# Fitting a minibinder to an FkbM family methyltransferase

How does a small protein cover greasy side chains while also satisfying polar backbone groups and nearby charges? That is the problem posed by this site on a Helicobacter FkbM family methyltransferase, where hydrophobic strands lie among loops and helices bearing charged residues.

Target sequence: MKKEDVVTLKLTDEDVEYKMYLPFKETDYIQKIVNETKQPYEYDMLQAMLQRIPKGGVVLDVGMNIANHSLFLAANGYKVFSFEANPKMSAIAKKSIALNGFENKIKVYEMGVSNREEVAHFAEEIPYNYGAMSLTQGAPSSAGGGKLQAPRRP

Starting binder, 89 residues: MEFKKITIAQLMDIVLDNLKKGDKGLAIKITAENPDGQEVKFFSNEGVEKLDPNDEEDIKKREEIIKEFDEKFNSVFDLPKVSWEDFFD

Backbone model:
Amino acid sequence: MKKEDVVTLKLTDEDVEYKMYLPFKETDYIQKIVNETKQPYEYDMLQAMLQRIPKGGVVLDVGMNIANHSLFLAANGYKVFSFEANPKMSAIAKKSIALNGFENKIKVYEMGVSNREEVAHFAEEIPYNYGAMSLTQGAPSSAGGGKLQAPRRP
Amino acid sequence: MEFKKITIAQLMDIVLDNLKKGDKGLAIKITAENPDGQEVKFFSNEGVEKLDPNDEEDIKKREEIIKEFDEKFNSVFDLPKVSWEDFFD
């Protein structure tokens, strides 16, 4: 892990400080934004979430990607259950979690969510800044024309 | 490469089995991609209390919670585009 790929987020509004591992900060949409702003991606939404979730609550982060939302929530005292099907994204997320010592706050599950239990094929060249795939080619679906019956999250 | 996927029921089973005494205020944030390739977002801040797996009332409550979250998740397919502003003031 290169030190130049680690950024520190100092968030004065919340009075928290934490680190993120951004190995693809020059090409990945989310990582580029975090690197440029030194703020989490979707910061306004995260601040709104803090206002609507009871202090010390539990949050499910489905489609965690590189743990952008999970890290922010953990830094603010929440327990998080995080789901990400793409092992490349979860590997990045786990390094960030370790950098902050958040292993006891964030539990990572390397799986996505769909309307059926299955193994989905990941298209190698699709860039994912949302962190999950909802499409599957191995689904036991019927002859219906809708081969895309998976939920919007994998 | 293949990725593991589970149902909402299986996800909720995992979460509900891992809640501890005093855990409250369960919220869910979902970021998904619809069939058109558009990002879809979902947020719910419904609370969930620790449930006793041997109590008949809590078994029914667990089933209702799983059904409710499953219905909310599947509703994302009925929305052509959802943004976070639709869930927050």

Every structure and effect here comes from computation, and none has been confirmed by experiment. Each mutant is made from the running best and compared with it. Edits always refer to the binder.

## L11H and E33W

L11, in the binder's first helix, rests against target F83 and V113, while loop residue E33 grazes target R152 and R153. Does making L11H and E33W help or hurt?

Prediction: It hurts badly. No reliable placement emerges. A polar histidine may suit that hydrophobic patch poorly, though the bulky tryptophan could also be responsible.

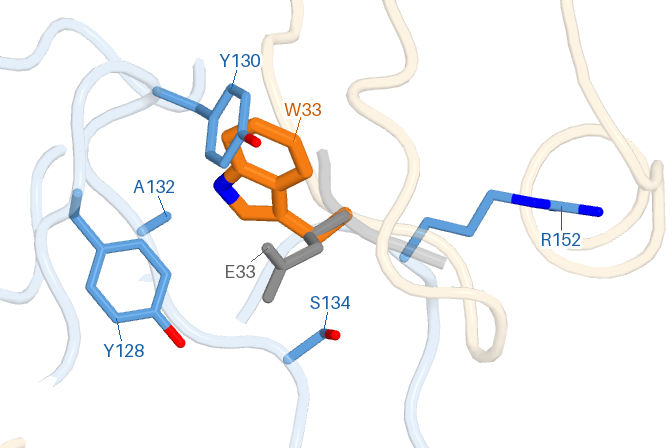
E33W overlaid on the earlier pose near target Y128, Y130 and R152, with the old side chain gray, the new one orange and target residues blue. The close-ups each come from a single predicted structure, whose polar contacts are dashed; the text follows the consensus of the predictions, so the two can differ.

## I28V and F43A

On the binder's first strand, I28 touches target L60 and V62; on its second, F43 covers target M49, R52 and I53. Is the I28V/F43A mutant predicted to be the better binder here?

Prediction: No, worse. V28 reaches only target L60, A43 has no stable partner, and the binder shifts. Both edits remove hydrophobic bulk, probably loosening the fit.

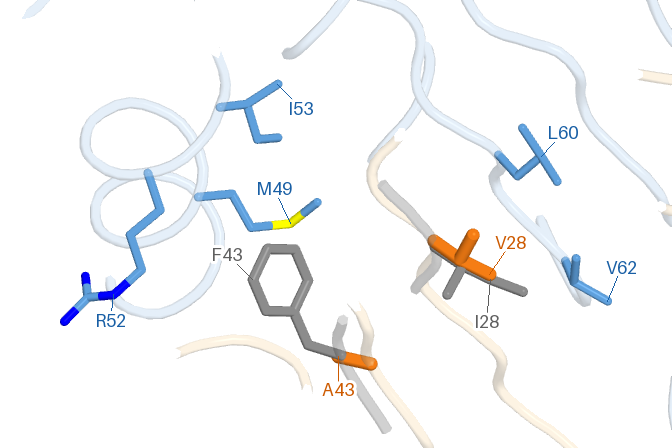
I28V and F43A beside target M49, R52, I53, L60 and V62.

## F3E and K4I

In the binder's opening loop, F3 touches target A85, N86, P87 and F122 and shares a backbone hydrogen bond with A120. Binder K4 meets target M111 and G112. I need a binder at least as good as the running best. Does F3E/K4I clear that bar?

Prediction: Yes, and surpasses it, so both edits carry forward. The pose shifts, E3 keeps only target A85, and I4 retains lysine's contacts. Isoleucine may suit the target's methionine better, but the contacts do not explain the gain.

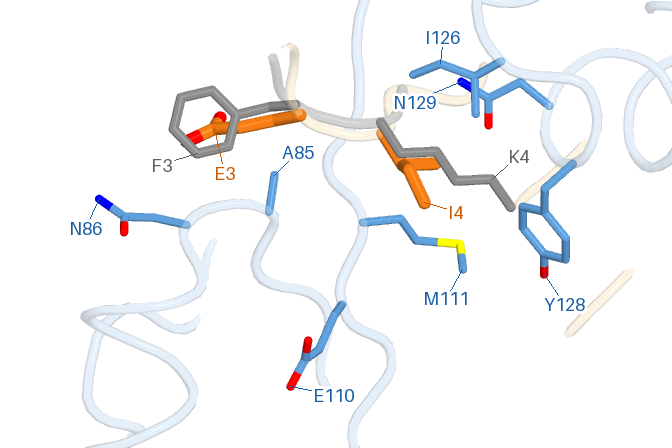
F3E and K4I near target A85, N86 and M111, with the old binder overlaid on the new pose.

## T31N and N45K

Binder strand residues T31 and N45 hydrogen-bond to the target backbone at V62 and R52, respectively. Does T31N with N45K help or hurt?

Prediction: It hurts greatly, leaving the binder's position uncertain. Asparagine favors strands less than beta-branched threonine does, so backbone pairing may suffer, although either edit could be responsible.

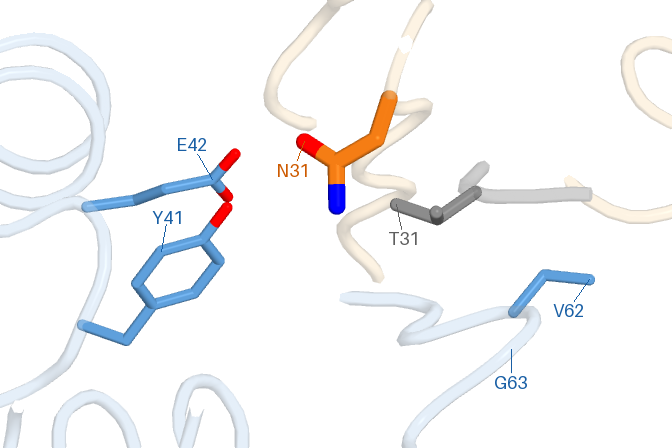
T31N overlaid on the earlier pose near target V62 and G63.

## I28L and K29I

Binder I28 touches target L60 and V62. Its neighbor K29 lies against target M45 and H69, forms a salt bridge with D61, and hydrogen-bonds to the target backbone. Is I28L/K29I predicted to bind better?

Prediction: No, far worse. L28 loses target V62. I29 keeps the strand pairing and meets target M49 and V59, but the salt bridge vanishes and the pose shifts. Leaving target D61 without that partner is a plausible cost.

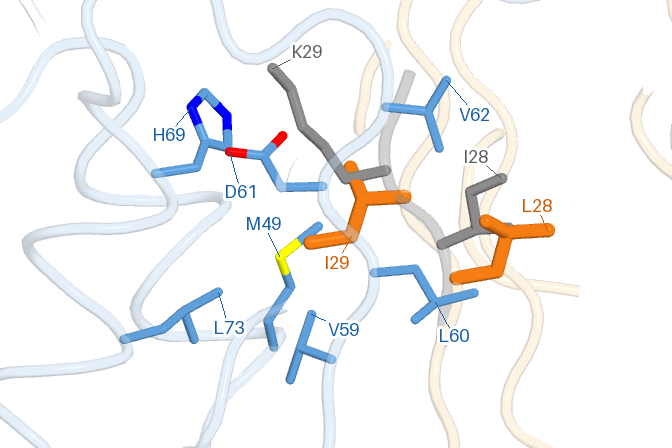
K29I and I28L among target M49, V59, L60, D61 and V62.

## L19A and K29S

Binder loop residue L19 leans on target V58 and F81, while K29 pairs with target D61. Does L19A/K29S at least match the running best?

Prediction: No, it falls far short, with no dependable binding arrangement. Alanine offers less hydrophobic surface and serine lacks lysine's reach and charge, so both may contribute.

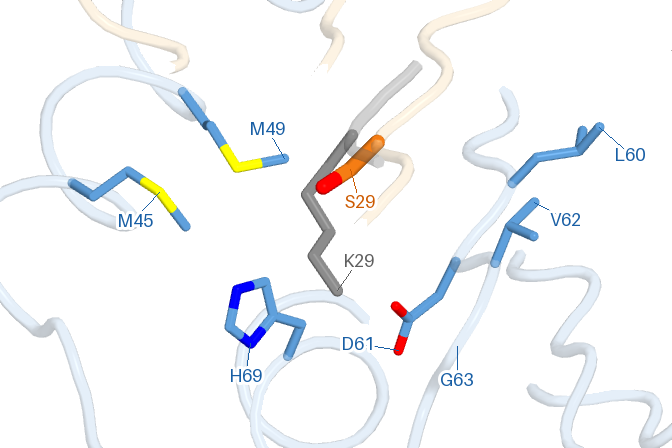
K29S near target M45, D61 and H69.

## E2A and I6Q

In the binder's opening loop, E2 brushes target F122. I6 sits against target M111 and makes backbone hydrogen bonds with G112 and S114. Does E2A with I6Q help or hurt?

Prediction: It hurts severely, and the complex cannot be modelled with confidence. Since E2 contributes little contact, a polar glutamine at the well-engaged position 6 is the likelier cause.

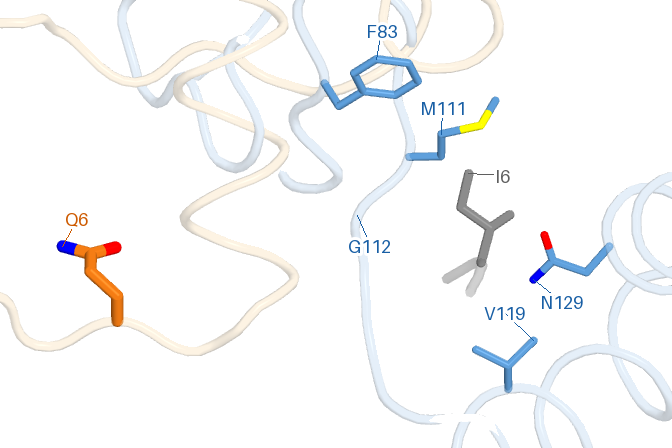
I6Q overlaid on the earlier pose near target F83, M111 and G112.

## T7S and K20E

Binder loop residue T7 contacts target R116 and V119, and K20, in another loop, just reaches target K79. Is T7S/K20E predicted to be the better binder?

Prediction: No, comparable, and neither edit is kept. E20 forms a salt bridge with target K79, while S7 only skims target V113 and S114. A gain and a loss may cancel, or both may be small.

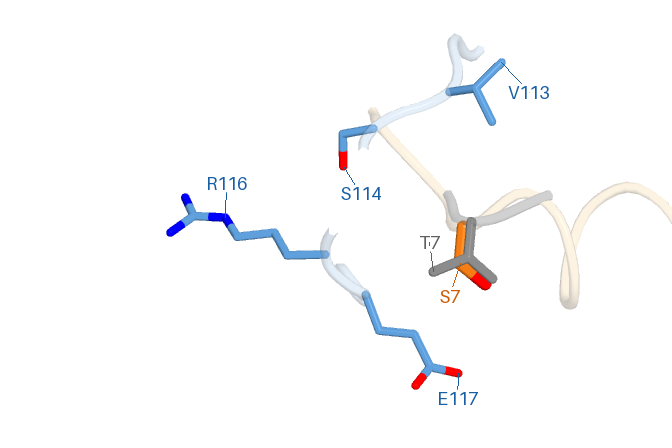
T7S near target V113, S114 and R116, with the old binder overlaid on the new pose.

## Q10E and W84Y

Q10, in the binder's first helix, touches target M133. W84, in its third, contacts target M45 and hydrogen-bonds to E42. Is Q10E/W84Y at least as good as the running best?

Prediction: No, it falls short. E10 has no lasting contact, and Y84 keeps target M45 but loses E42. Either loss could account for the decline.

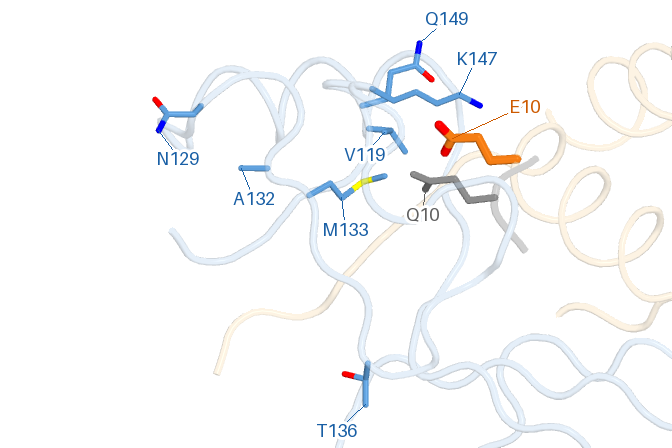
Q10E near target A132, M133 and K147.

## K20E and N45K

Binder K20 sits at the fringe of target K79, a like charge, and binder N45 bonds to the backbone of target R52. Does combining K20E and N45K help or hurt?

Prediction: It helps, and this becomes the running best. E20 makes a salt bridge with target K79, while K45 grazes target P54. The pose shifts, bringing binder F42 against target M49 and R52. Charge pairing and repacking may both contribute, though neither edit is tested alone. Tolerance of N45K here casts suspicion on its earlier partner, T31N.

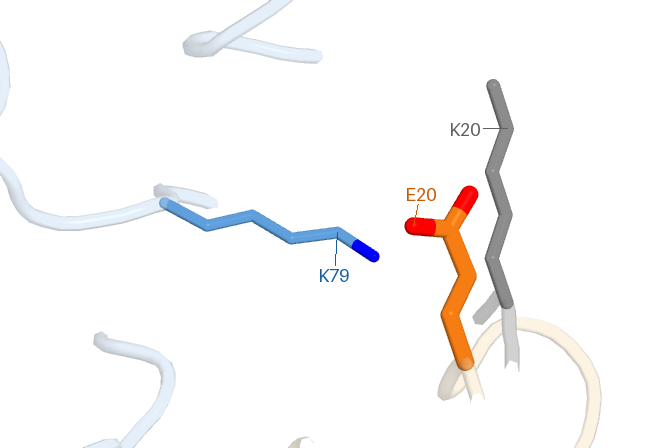
K20E beside target K79.

## I8V and L11R

In the binder's first helix, I8 touches target V113, and L11 nestles among target V62, F83 and V113. Is I8V/L11R predicted to bind better?

Prediction: No, far worse. V8 loses its contact, while R11 touches target F83 and bonds to the backbone of G112. The binder shifts, and its V15 leaves target F83. As with L11H, a polar group in this greasy patch is a likely liability.

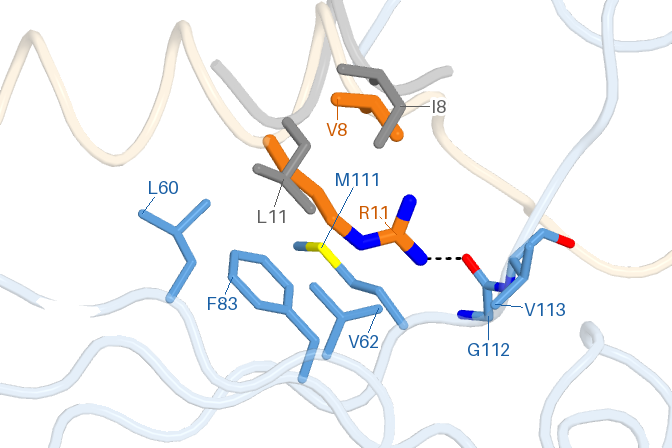
L11R and I8V among target V62, F83, G112 and V113.

## I28L and T31N

Along the binder's first strand, I28 contacts target L60 and V62, and T31 pairs with the backbone of that valine. I need at least the running best's standard. Does I28L/T31N meet it?

Prediction: No, it falls far short, and no trustworthy pose appears. Both edits remove beta branching, which may destabilize the pairing strand.

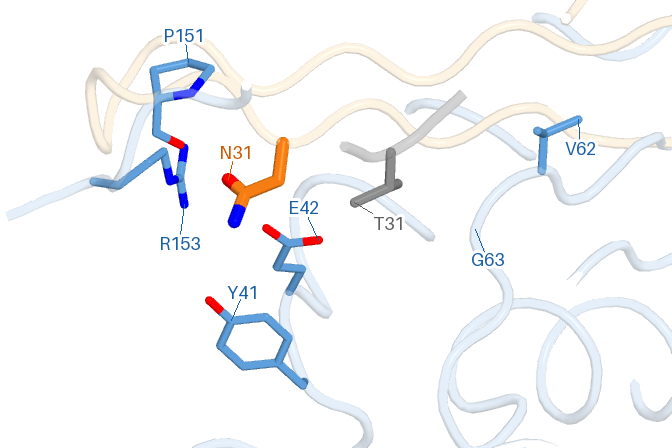
T31N overlaid on the earlier pose near target Y41, E42, V62 and G63.

## T31N and V82T

Binder T31 pairs with target V62, whereas binder loop residue V82 has no regular target partner. Does T31N with V82T help or hurt?

Prediction: It hurts greatly, and the placement is again unresolved. T31N gives this result with three different companions, making it the probable cause, perhaps by disrupting the strand.

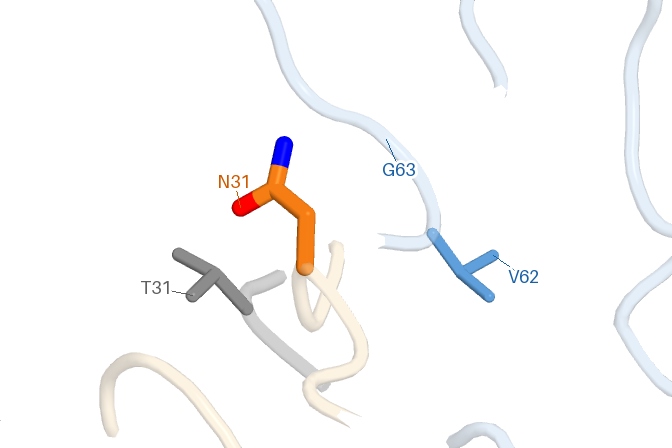
T31N beside target V62 and G63.

## I30V and D70T

Binder strand residue I30 touches target V62, and D70, in the second helix, forms a salt bridge with target R116. Is I30V/D70T predicted to be the better binder?

Prediction: No, comparable, so the running best stands. In a shifted pose, V30 still touches target V62, while T70 makes no steady contact. Valine seems adequate here, and the salt bridge looks dispensable.

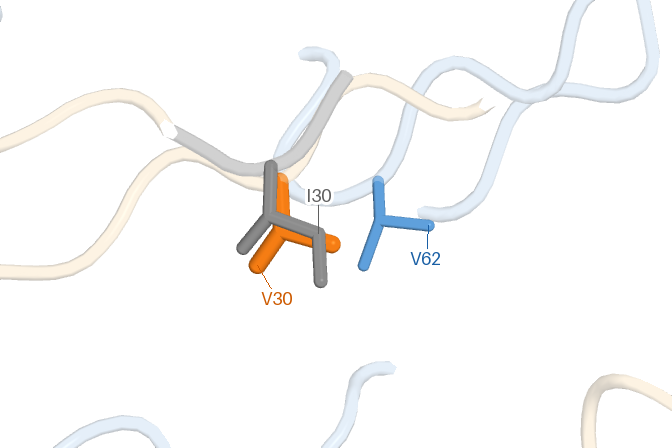
I30V beside target V62, with the old binder overlaid on the new pose.

## L19K and F77Y

Binder L19 rests on target V58. F77, in the second helix, fits against target V113, S114, N115 and L148. Does L19K/F77Y at least equal the running best?

Prediction: No, it falls far short. The pose moves and K19 scarcely reaches target V58. Y77 keeps only target N115, adding a hydrogen bond to E118. Both edits add polarity, and the new bond apparently cannot repay the lost packing.

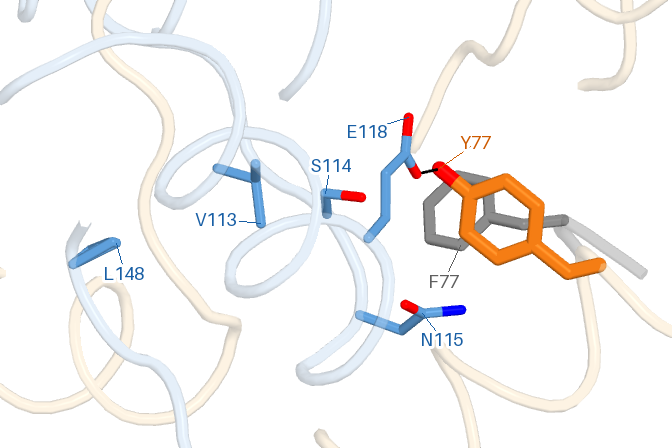
F77Y among target V113, N115, E118 and L148.

## K5Y and Q38F

These binder loop residues make only glancing contacts: K5 with target residues including G112 and S114, and Q38 with target Y41 and E42. Does K5Y with Q38F help or hurt?

Prediction: Neither, and the edits are dropped. The binder shifts and Y5 meets target A85, G112, K147 and L148, while F38 finds no stable partner. Binder N74 loses target R116, possibly offsetting the new contacts.

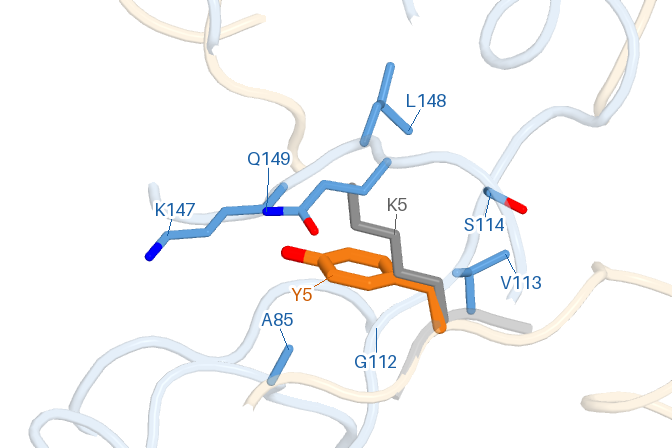
K5Y near target A85, G112, K147 and L148, with the old binder overlaid on the new pose.

## E20W and N34V

Binder E20 pairs with target K79, while loop residue N34 has no consistent target contact. Is E20W/N34V predicted to bind better?

Prediction: No, far worse. W20 spreads over target V58, K79, F81 and K107 as the pose shifts, and V34 stays unengaged. Tryptophan's bulk may displace the binder, or valine may strain its own loop; the contacts cannot settle it.

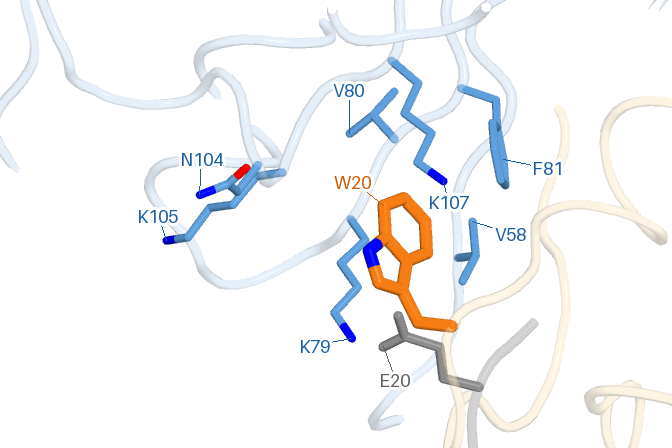
E20W against target V58, K79, F81 and K107.

## E2D and E20V

Binder E2 now has no firm target contact, and E20 holds its salt bridge with target K79. I need a binder at least as good as the running best. Does E2D/E20V clear that bar?

Prediction: Yes, it matches the running best without replacing it. D2 meets target I126, and V20 only brushes target K79. A shift brings binder L26 onto target L60 and binder F42 onto target I53. The salt bridge therefore seems replaceable, and its loss alone is unlikely to explain the E20W/N34V result.

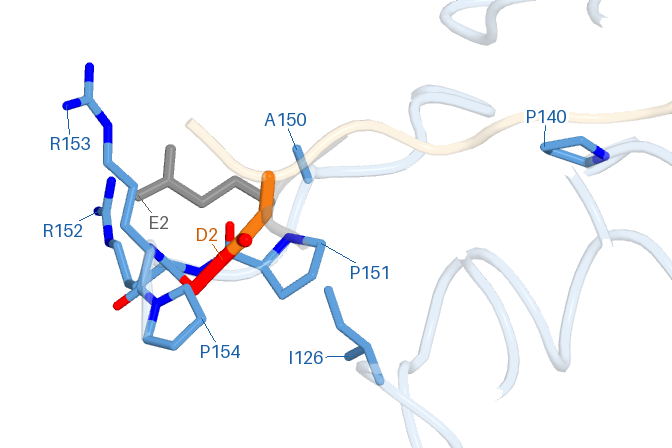
E2D near target I126, P151 and R152.

## What does this target want?

The best design overall carries F3E, K4I, K20E and N45K. It is predicted to be a far better binder than the start, with a confidently modelled interface.

Final sequence: MEEIKITIAQLMDIVLDNLEKGDKGLAIKITAENPDGQEVKFFSKEGVEKLDPNDEEDIKKREEIIKEFDEKFNSVFDLPKVSWEDFFD

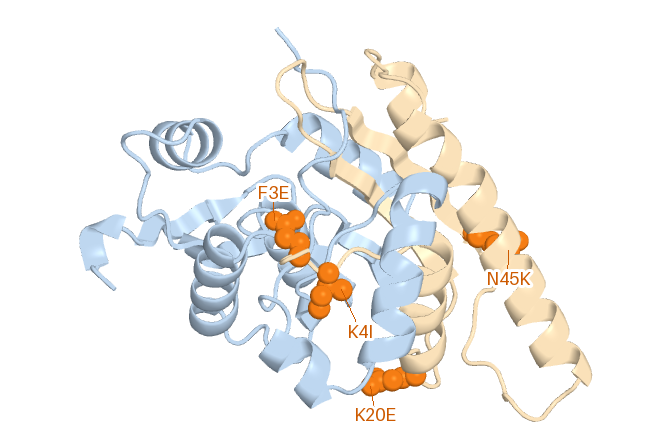
The final complex, with the target pale blue, the binder pale orange and side chains that differ from the start as orange spheres.

The predictions favor a binder strand, residues 25 to 31, paired with the target backbone from V58 to V62. It appears to want isoleucine at 28, lysine at 29 facing target D61, isoleucine or valine at 30, and threonine at 31.

They also favor hydrophobic side chains around that strand: binder I6 on target M111, L11 on target F83 and V113, L19 on target V58, and F77 on target V113 and L148. At the margin, binder E20 suits target K79, although valine is tolerated there, and binder positions 5, 38 and 70 accept change.

Because the edits come in pairs, these assignments remain inferences. The predictions argue against asparagine at binder position 31, replacing K29, and making the hydrophobic anchors polar, even when the replacement gains a hydrogen bond.